The target is the bacterial ribonuclease P protein component.

Target sequence: MLAKKFRLTGGKDFKNVEVNGKTFQSANFGIAYLDKKDVGPPRFAFVVSTKISKEAVDRNTIKRHISETVRLMVNEVKEGYDVVFLAKPSIMRCPADEIAREVRIAVRASGITK

Starting minibinder sequence: MTLKEMYEKLYEYFNAGDTEGTLEEGFEAADTVHEMLDEAEDDDVKDLFDNALNLAREALLIFMRAESEEDLEEVGEVLKEGGEAAVEAEEAAQ

In silico complex, binder last:
Amino acid sequence: MLAKKFRLTGGKDFKNVEVNGKTFQSANFGIAYLDKKDVGPPRFAFVVSTKISKEAVDRNTIKRHISETVRLMVNEVKEGYDVVFLAKPSIMRCPADEIAREVRIAVRASGITK
Amino acid sequence: MTLKEMYEKLYEYFNAGDTEGTLEEGFEAADTVHEMLDEAEDDDVKDLFDNALNLAREALLIFMRAESEEDLEEVGEVLKEGGEAAVEAEEAAQ
């Protein structure tokens, strides 16, 4: 599970990423990200729509696959970033190891890594 | 204030068409759920709060982007499911 200091908190900060952030689109998710221009740790949120699955178990499982991959690479992510992952419906057909690979590639390709 | 009371207030703002009140109360509810998630020790209870948080964030995202009555109907549906999930999580945490 992602450590508390790396979890995006604050509704204002969540709103800021959606309103003022940049986006990177991958096959099975999008990444919205915002450089707050501070020296705090990067912070992450993960959203899996009810349109992807009506089953809470499925949505939680998808969030865990993404968040676990982020946890393992968190030290590669630049300080000061707030990051929101938005799953796409295609992710339901994606094996866990492919989700993990895609997360690593997308995080690096988005330009938010050191 | 309990999550039940927070969601009842949130739904009142939403049904009244109060955009600012809906966003303010919605984000406050999401932050409260997140705080309870962080404090929970039982994995099953953490899962319940995590589901509630996901639903709250989904509803607020759709609401911020809403352009049609269909979008607002979707917000209402997700808010209702989110409120039920939040109350379930709160009860499980007792």

All structures and binding outcomes here are computational predictions, and none has been measured.

## Design 1: H34->N

Problem: In binder helix 2, H34 hydrogen-bonds to the backbone of target L8 and rests against T9. What does H34->N do to the starting design, our first reference?

Solution: It is predicted to improve binding and becomes the reference. N34 only grazes target R7, L8 and T9, so its contacts do not explain the gain, though a smaller polar group may fit this loop more easily.

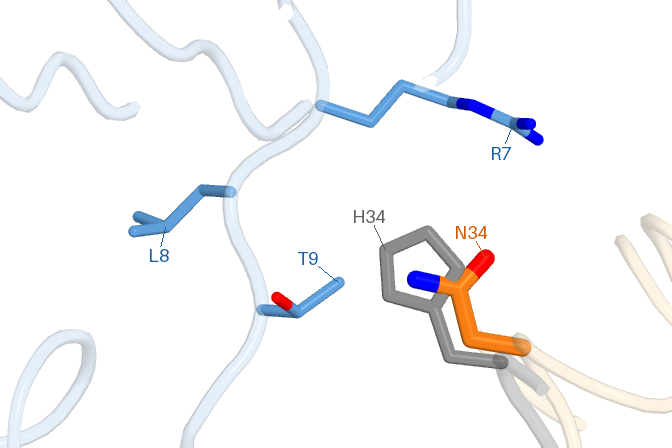
H34->N beside target R7, L8 and T9, with the old side chain gray, the new one orange and target residues blue. Only one of the repeated predictions is pictured each time, with dashes for its possible hydrogen bonds; some don't hold up in repeat predictions, and the text doesn't count them.

## Design 2: A30->I

Problem: Binder A30, in helix 2, has no consistent contact with the target. How does A30->I fare?

Solution: The calculation strongly disfavors it, and the reference stays. No reliable binding arrangement emerges, so the cause is uncertain. The branched side chain may lack room among its present neighbors.

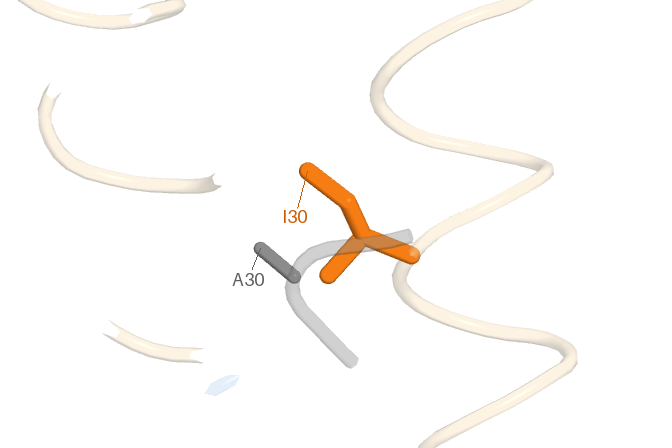
A30->I, with no target residue near enough to draw.

## Design 3: F27->I and N51->D

Problem: Binder F27 (helix 2) lies against target G11, F14 and K15, while N51 (helix 3) touches target A56 and hydrogen-bonds to R59. What follows from F27->I with N51->D?

Solution: The pair is predicted to stabilize the complex and is carried forward as the reference. I27 meets target G11, K12 and K15, and D51 keeps A56 while forming a salt bridge with R59. Better shape fit or charge pairing could be responsible, but the two changes are not separated.

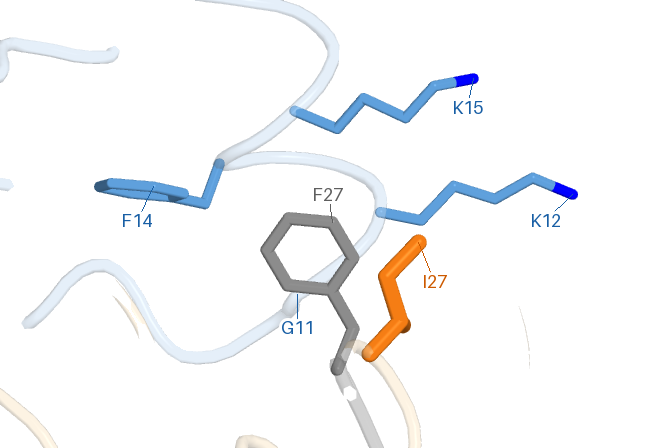
F27->I among target G11, K12, F14 and K15.

## Design 4: I27->F and E58->D

Problem: Binder I27 contacts target G11, K12 and K15. E58, in helix 3, hydrogen-bonds to target S49 and T50, including the T50 backbone. What happens with I27->F and E58->D?

Solution: The design is predicted to be highly deleterious and is dropped. The model cannot place it reliably on the target. Since earlier references accommodated F27, suspicion falls on D58, which may be too short to reach the loop, although it is not tested alone.

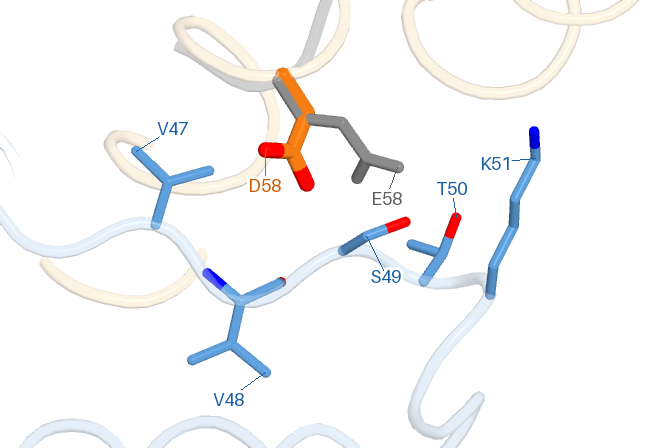
E58->D, overlaid on the reference's pose, near target V48, S49, T50 and K51.

## Design 5: A29->I and A30->I

Problem: Neither A29 nor A30 in binder helix 2 makes a lasting target contact. What is the effect of A29->I with A30->I?

Solution: Together they are predicted to be beneficial, giving a new reference. I30 settles against target G11, where the lack of a side chain leaves space, while I29 stays off the interface. The contrast with design 2 suggests that context matters: I29, or the earlier replacement of bulky F27, may let I30 fit.

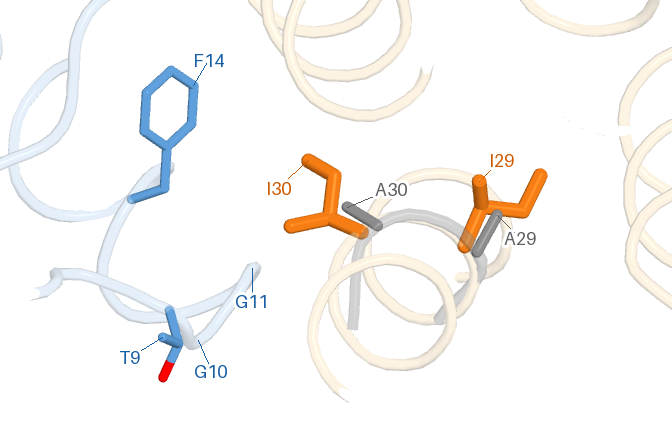
A29->I and A30->I near target T9, G10, G11 and F14.

## Design 6: Y13->L and A86->V

Problem: Binder Y13 (helix 1) and A86 (helix 4) have no regular partners on the target. Do Y13->L and A86->V matter?

Solution: They are predicted to be neutral, and the reference is unchanged. Neither new side chain engages the target, which probably explains the indifference.

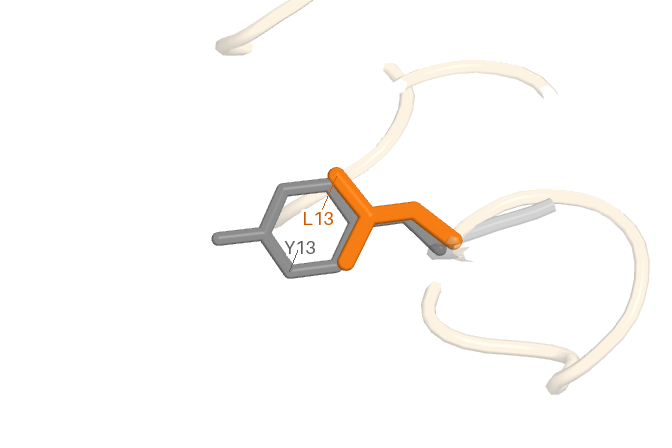
Y13->L, with no target residue within drawing range.

## Design 7: I27->T

Problem: In the current reference, binder I27 leans on target G11 and K12. What does I27->T do?

Solution: Predicted binding is about the same, so I27 stays. T27 retains both contacts and also meets target K15. Both residues are compact and branched near the backbone, suggesting that shape matters more here than hydrophobicity.

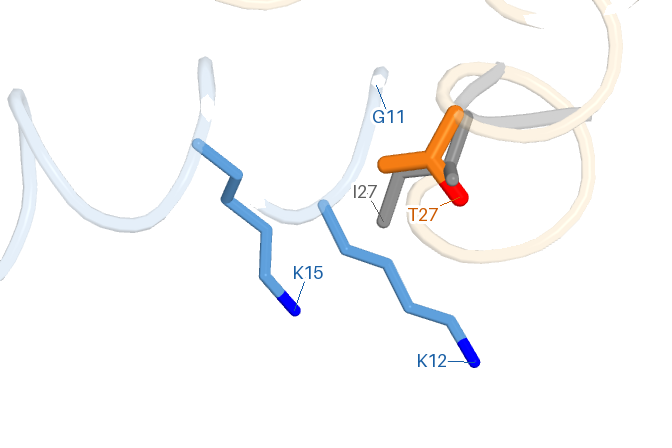
I27->T beside target G11, K12 and K15.

## Design 8: D47->N and R57->E

Problem: In binder helix 3, D47 forms a salt bridge with target R64. R57 hydrogen-bonds to the target L8 backbone and lies against F14 and V47. How do D47->N and R57->E fare?

Solution: The calculation neither favors nor disfavors them, and the reference stands. N47 just brushes target N60, and E57 keeps only F14, while binder L37 gains contact with target M1. The lost interactions may be dispensable, or offset by a negative charge that suits this basic target.

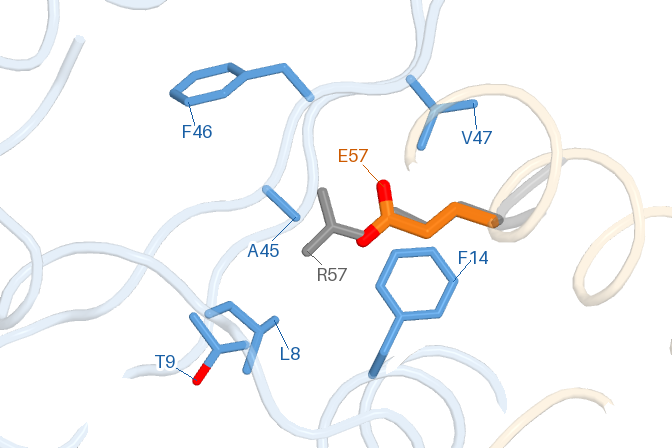
R57->E near target L8, T9, F14 and V47.

## Design 9: D51->F and L61->F

Problem: Binder D51 touches target A56 and pairs with R59, while L61 (helix 3) nestles against target F14, E18 and V47. What comes of D51->F with L61->F?

Solution: The pair is predicted to destabilize the complex greatly and is discarded. F51 touches target A56 and N60 but has no salt bridge. F61 keeps E18 and trades F14 and V47 for L86. Binder D50, N54 and R57 also lose contacts, suggesting that one or both rings displace helix 3.

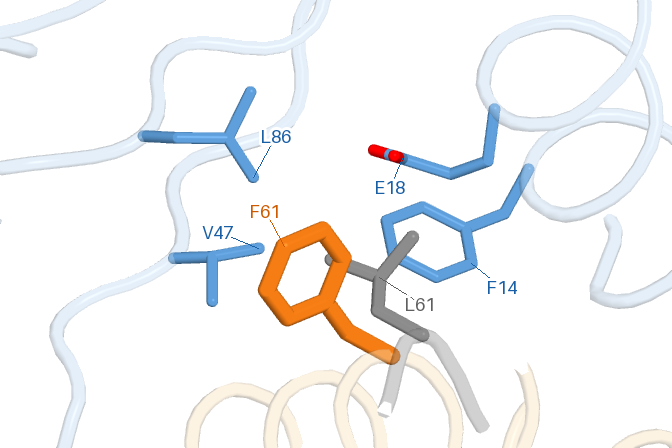
L61->F among target F14, E18, V47 and L86.

## Design 10: R65->K and E81->S

Problem: Binder R65 (helix 3) forms a salt bridge with target E18, and E81 (helix 4) skims target T50. What do R65->K and E81->S change?

Solution: The computed effect is negligible, and neither is kept. K65 preserves the salt bridge, so either positive side chain appears to serve. S81 gives up only a marginal contact.

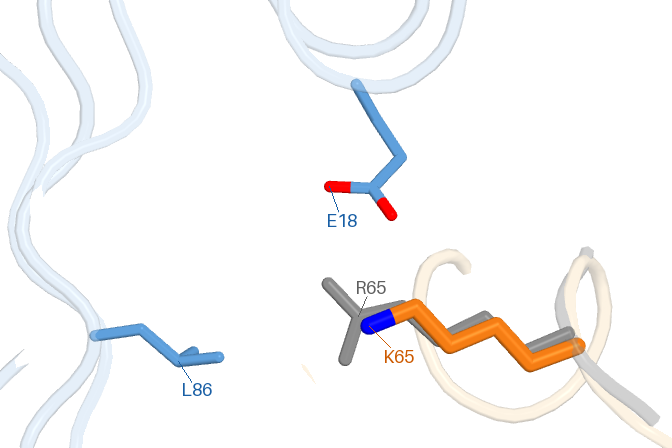
R65->K near target E18 and L86.

## Design 11: D47->L

Problem: Binder D47 pairs with target R64. How does the nonpolar substitution D47->L compare?

Solution: It is predicted to be neutral, leaving the reference in place. L47 loses the salt bridge and scarcely reaches target N60. As in design 8, this charge pair seems to add little, perhaps because water competes for it.

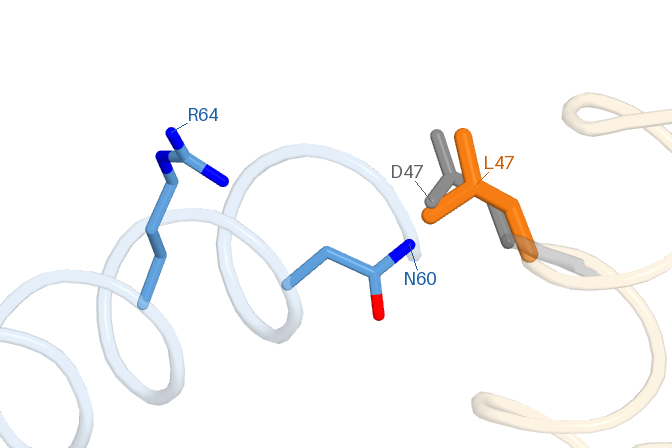
D47->L near target N60 and R64.

## Design 12: D51->R and E74->R

Problem: Binder D51 and E74 (helix 4) form salt bridges with target R59 and K51, respectively. What results from D51->R and E74->R?

Solution: The reversals are predicted to impair binding and are not kept. Binder R51 now sits near target R59, and R74 near target K51, despite a new hydrogen bond to S49. Binder D50 and N54 also lose contacts with target K63. Repulsion at either or both sites is the likely cause.

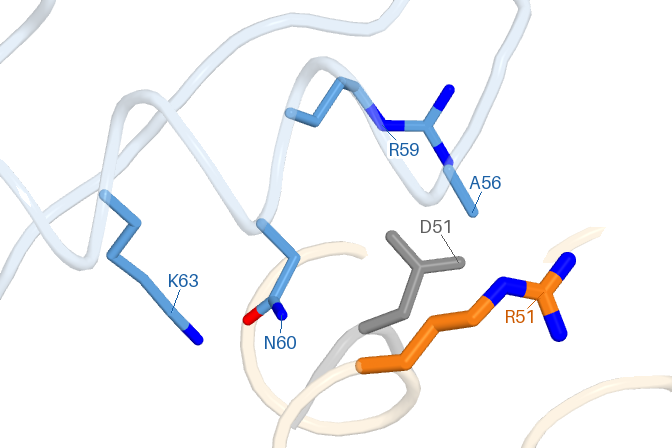
D51->R near target A56, R59, N60 and K63.

## Design 13: D50->V and L55->I

Problem: In binder helix 3, D50 holds target K63 through a salt bridge and a backbone hydrogen bond, while L55 grazes target T50 and R59. What do D50->V and L55->I bring?

Solution: Predicted binding hardly changes, so the reference remains. V50 only skims the target, but binder I55 and E81 now engage target T50, and L61 reaches L86. These gains may balance the loss at K63, or that loss may be minor.

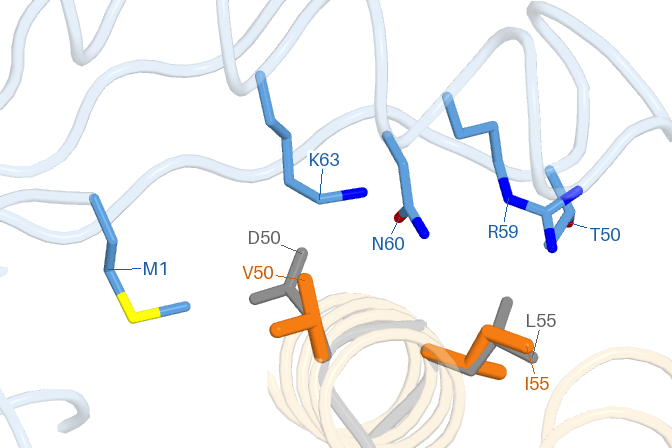
D50->V and L55->I near target T50, R59, N60 and K63.

## Design 14: D51->W and R57->I

Problem: Binder D51 contacts target A56 and R59, and R57 contacts target L8, F14 and V47. How do D51->W and R57->I fare?

Solution: They are predicted to impair binding severely and are dropped. With no dependable model of the complex, contacts offer no explanation. Bulky W51 is a plausible cause given designs 9 and 12, but branched I57 could also contribute.

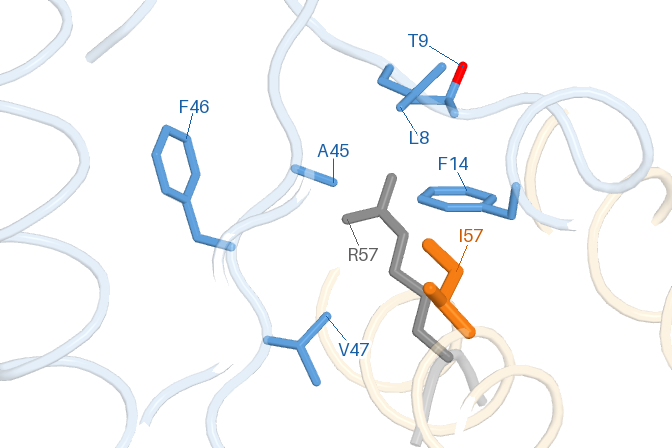
R57->I near target L8, F14, A45 and V47.

## Design 15: D51->N and V78->A

Problem: Binder D51 forms a salt bridge with target R59, and V78 (helix 4) lightly touches target T50. What follows from D51->N with V78->A?

Solution: The calculation rates them level with the reference, which stays. N51 keeps target A56 and hydrogen-bonds to R59. A78 loses touch with the target, and binder D38 and E58 shed some contacts. A small polar partner for R59 seems sufficient, even without a charge.

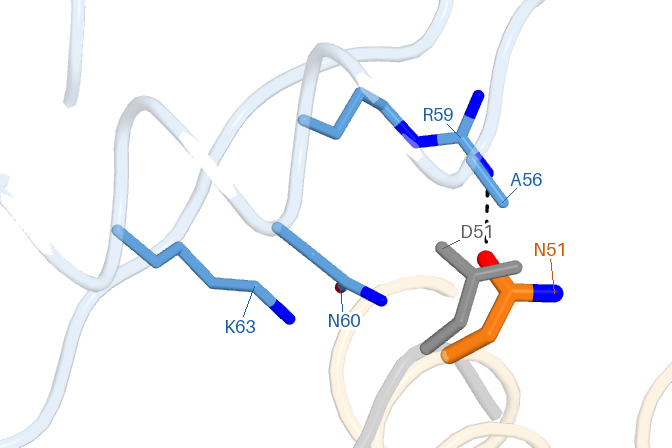
D51->N beside target A56, R59, N60 and K63.

## Design 16: N54->D and M64->L

Problem: In binder helix 3, N54 hydrogen-bonds to the target V48 backbone and touches K63, while M64 lies along target K15 and E18. What is the effect of N54->D and M64->L?

Solution: The calculation heavily disfavors the pair, and it is set aside. D54 gains a salt bridge with target K63 but loses V48, and binder D38, D50 and D51 also lose contacts. L64 keeps its partners, so D54 is the likelier cause, though it is not isolated. Unlike asparagine, aspartate cannot donate a side-chain hydrogen bond to a backbone carbonyl.

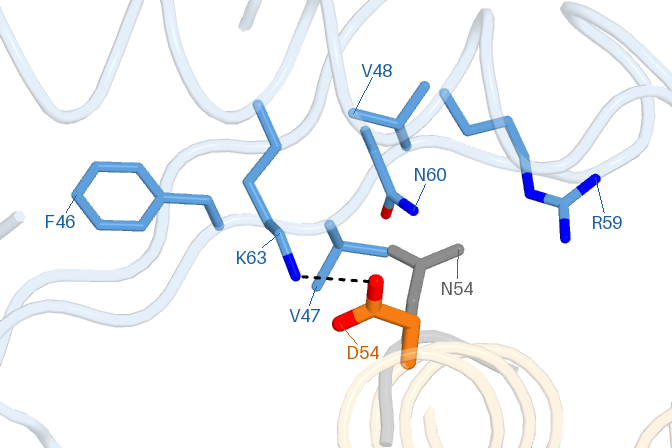
N54->D near target V47, V48, R59 and K63.

## Design 17: D50->Q and E81->T

Problem: Binder D50 makes a salt bridge and a backbone hydrogen bond with target K63, and E81 brushes target T50. What do D50->Q and E81->T do?

Solution: They are predicted to be neutral and are not adopted. Q50 hydrogen-bonds to target K63, binder N54 loses its contact with that lysine, and T81 stays clear of the target. Together with design 13, this suggests that position 50 does not need a charge.

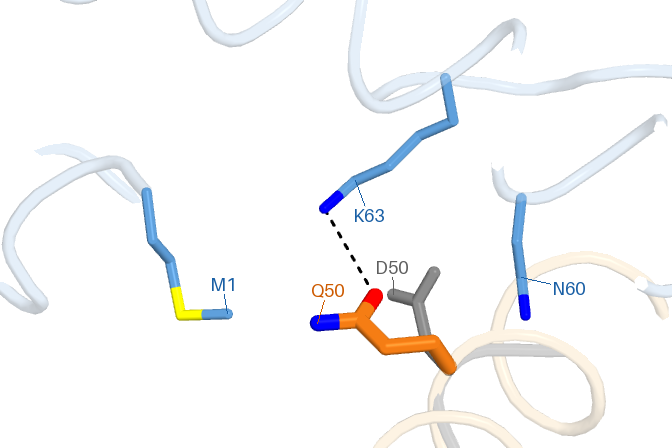
D50->Q near target M1, N60 and K63.

## What this target wants

Design 5 is the best overall. It carries F27->I, A29->I, A30->I, H34->N and N51->D, and is predicted to bind far better than the start, with a confidently modelled interface.

Final sequence: MTLKEMYEKLYEYFNAGDTEGTLEEGIEIIDTVNEMLDEAEDDDVKDLFDDALNLAREALLIFMRAESEEDLEEVGEVLKEGGEAAVEAEEAAQ

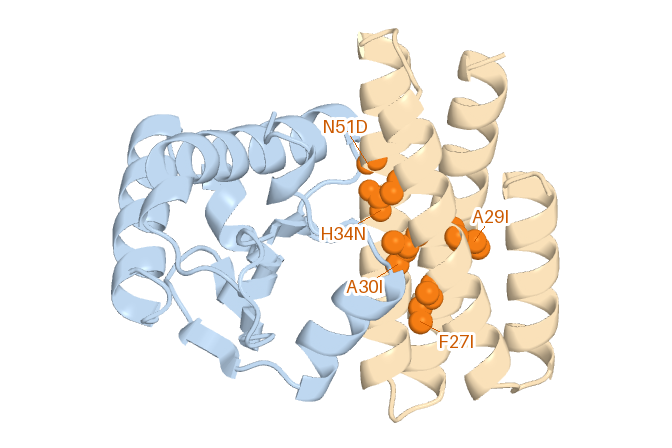
The final complex, with the target pale blue, the binder pale orange and side chains that differ from the start as orange spheres.

On binder helix 2, the predictions favor compact side chains along target T9 to K12: asparagine at 34, isoleucine or threonine at 27, and isoleucine at 30, which is favored only alongside I29 in the later background.

On helix 3, they favor keeping N54 against the target V48 backbone, E58 at S49 and T50, and L61 against F14 and V47, although this evidence comes from paired substitutions. Position 51 suits aspartate or asparagine facing target R59. Lysine or arginine at binder 65 pairs with target E18, and binder E74 complements target K51. Binder positions 47, 50 and 81 are tolerant, so not every salt bridge appears essential.

The calculations disfavor designs with bulky residues at binder 51 or 61, aspartate at 54 or 58, or positive charges facing target R59 and K51.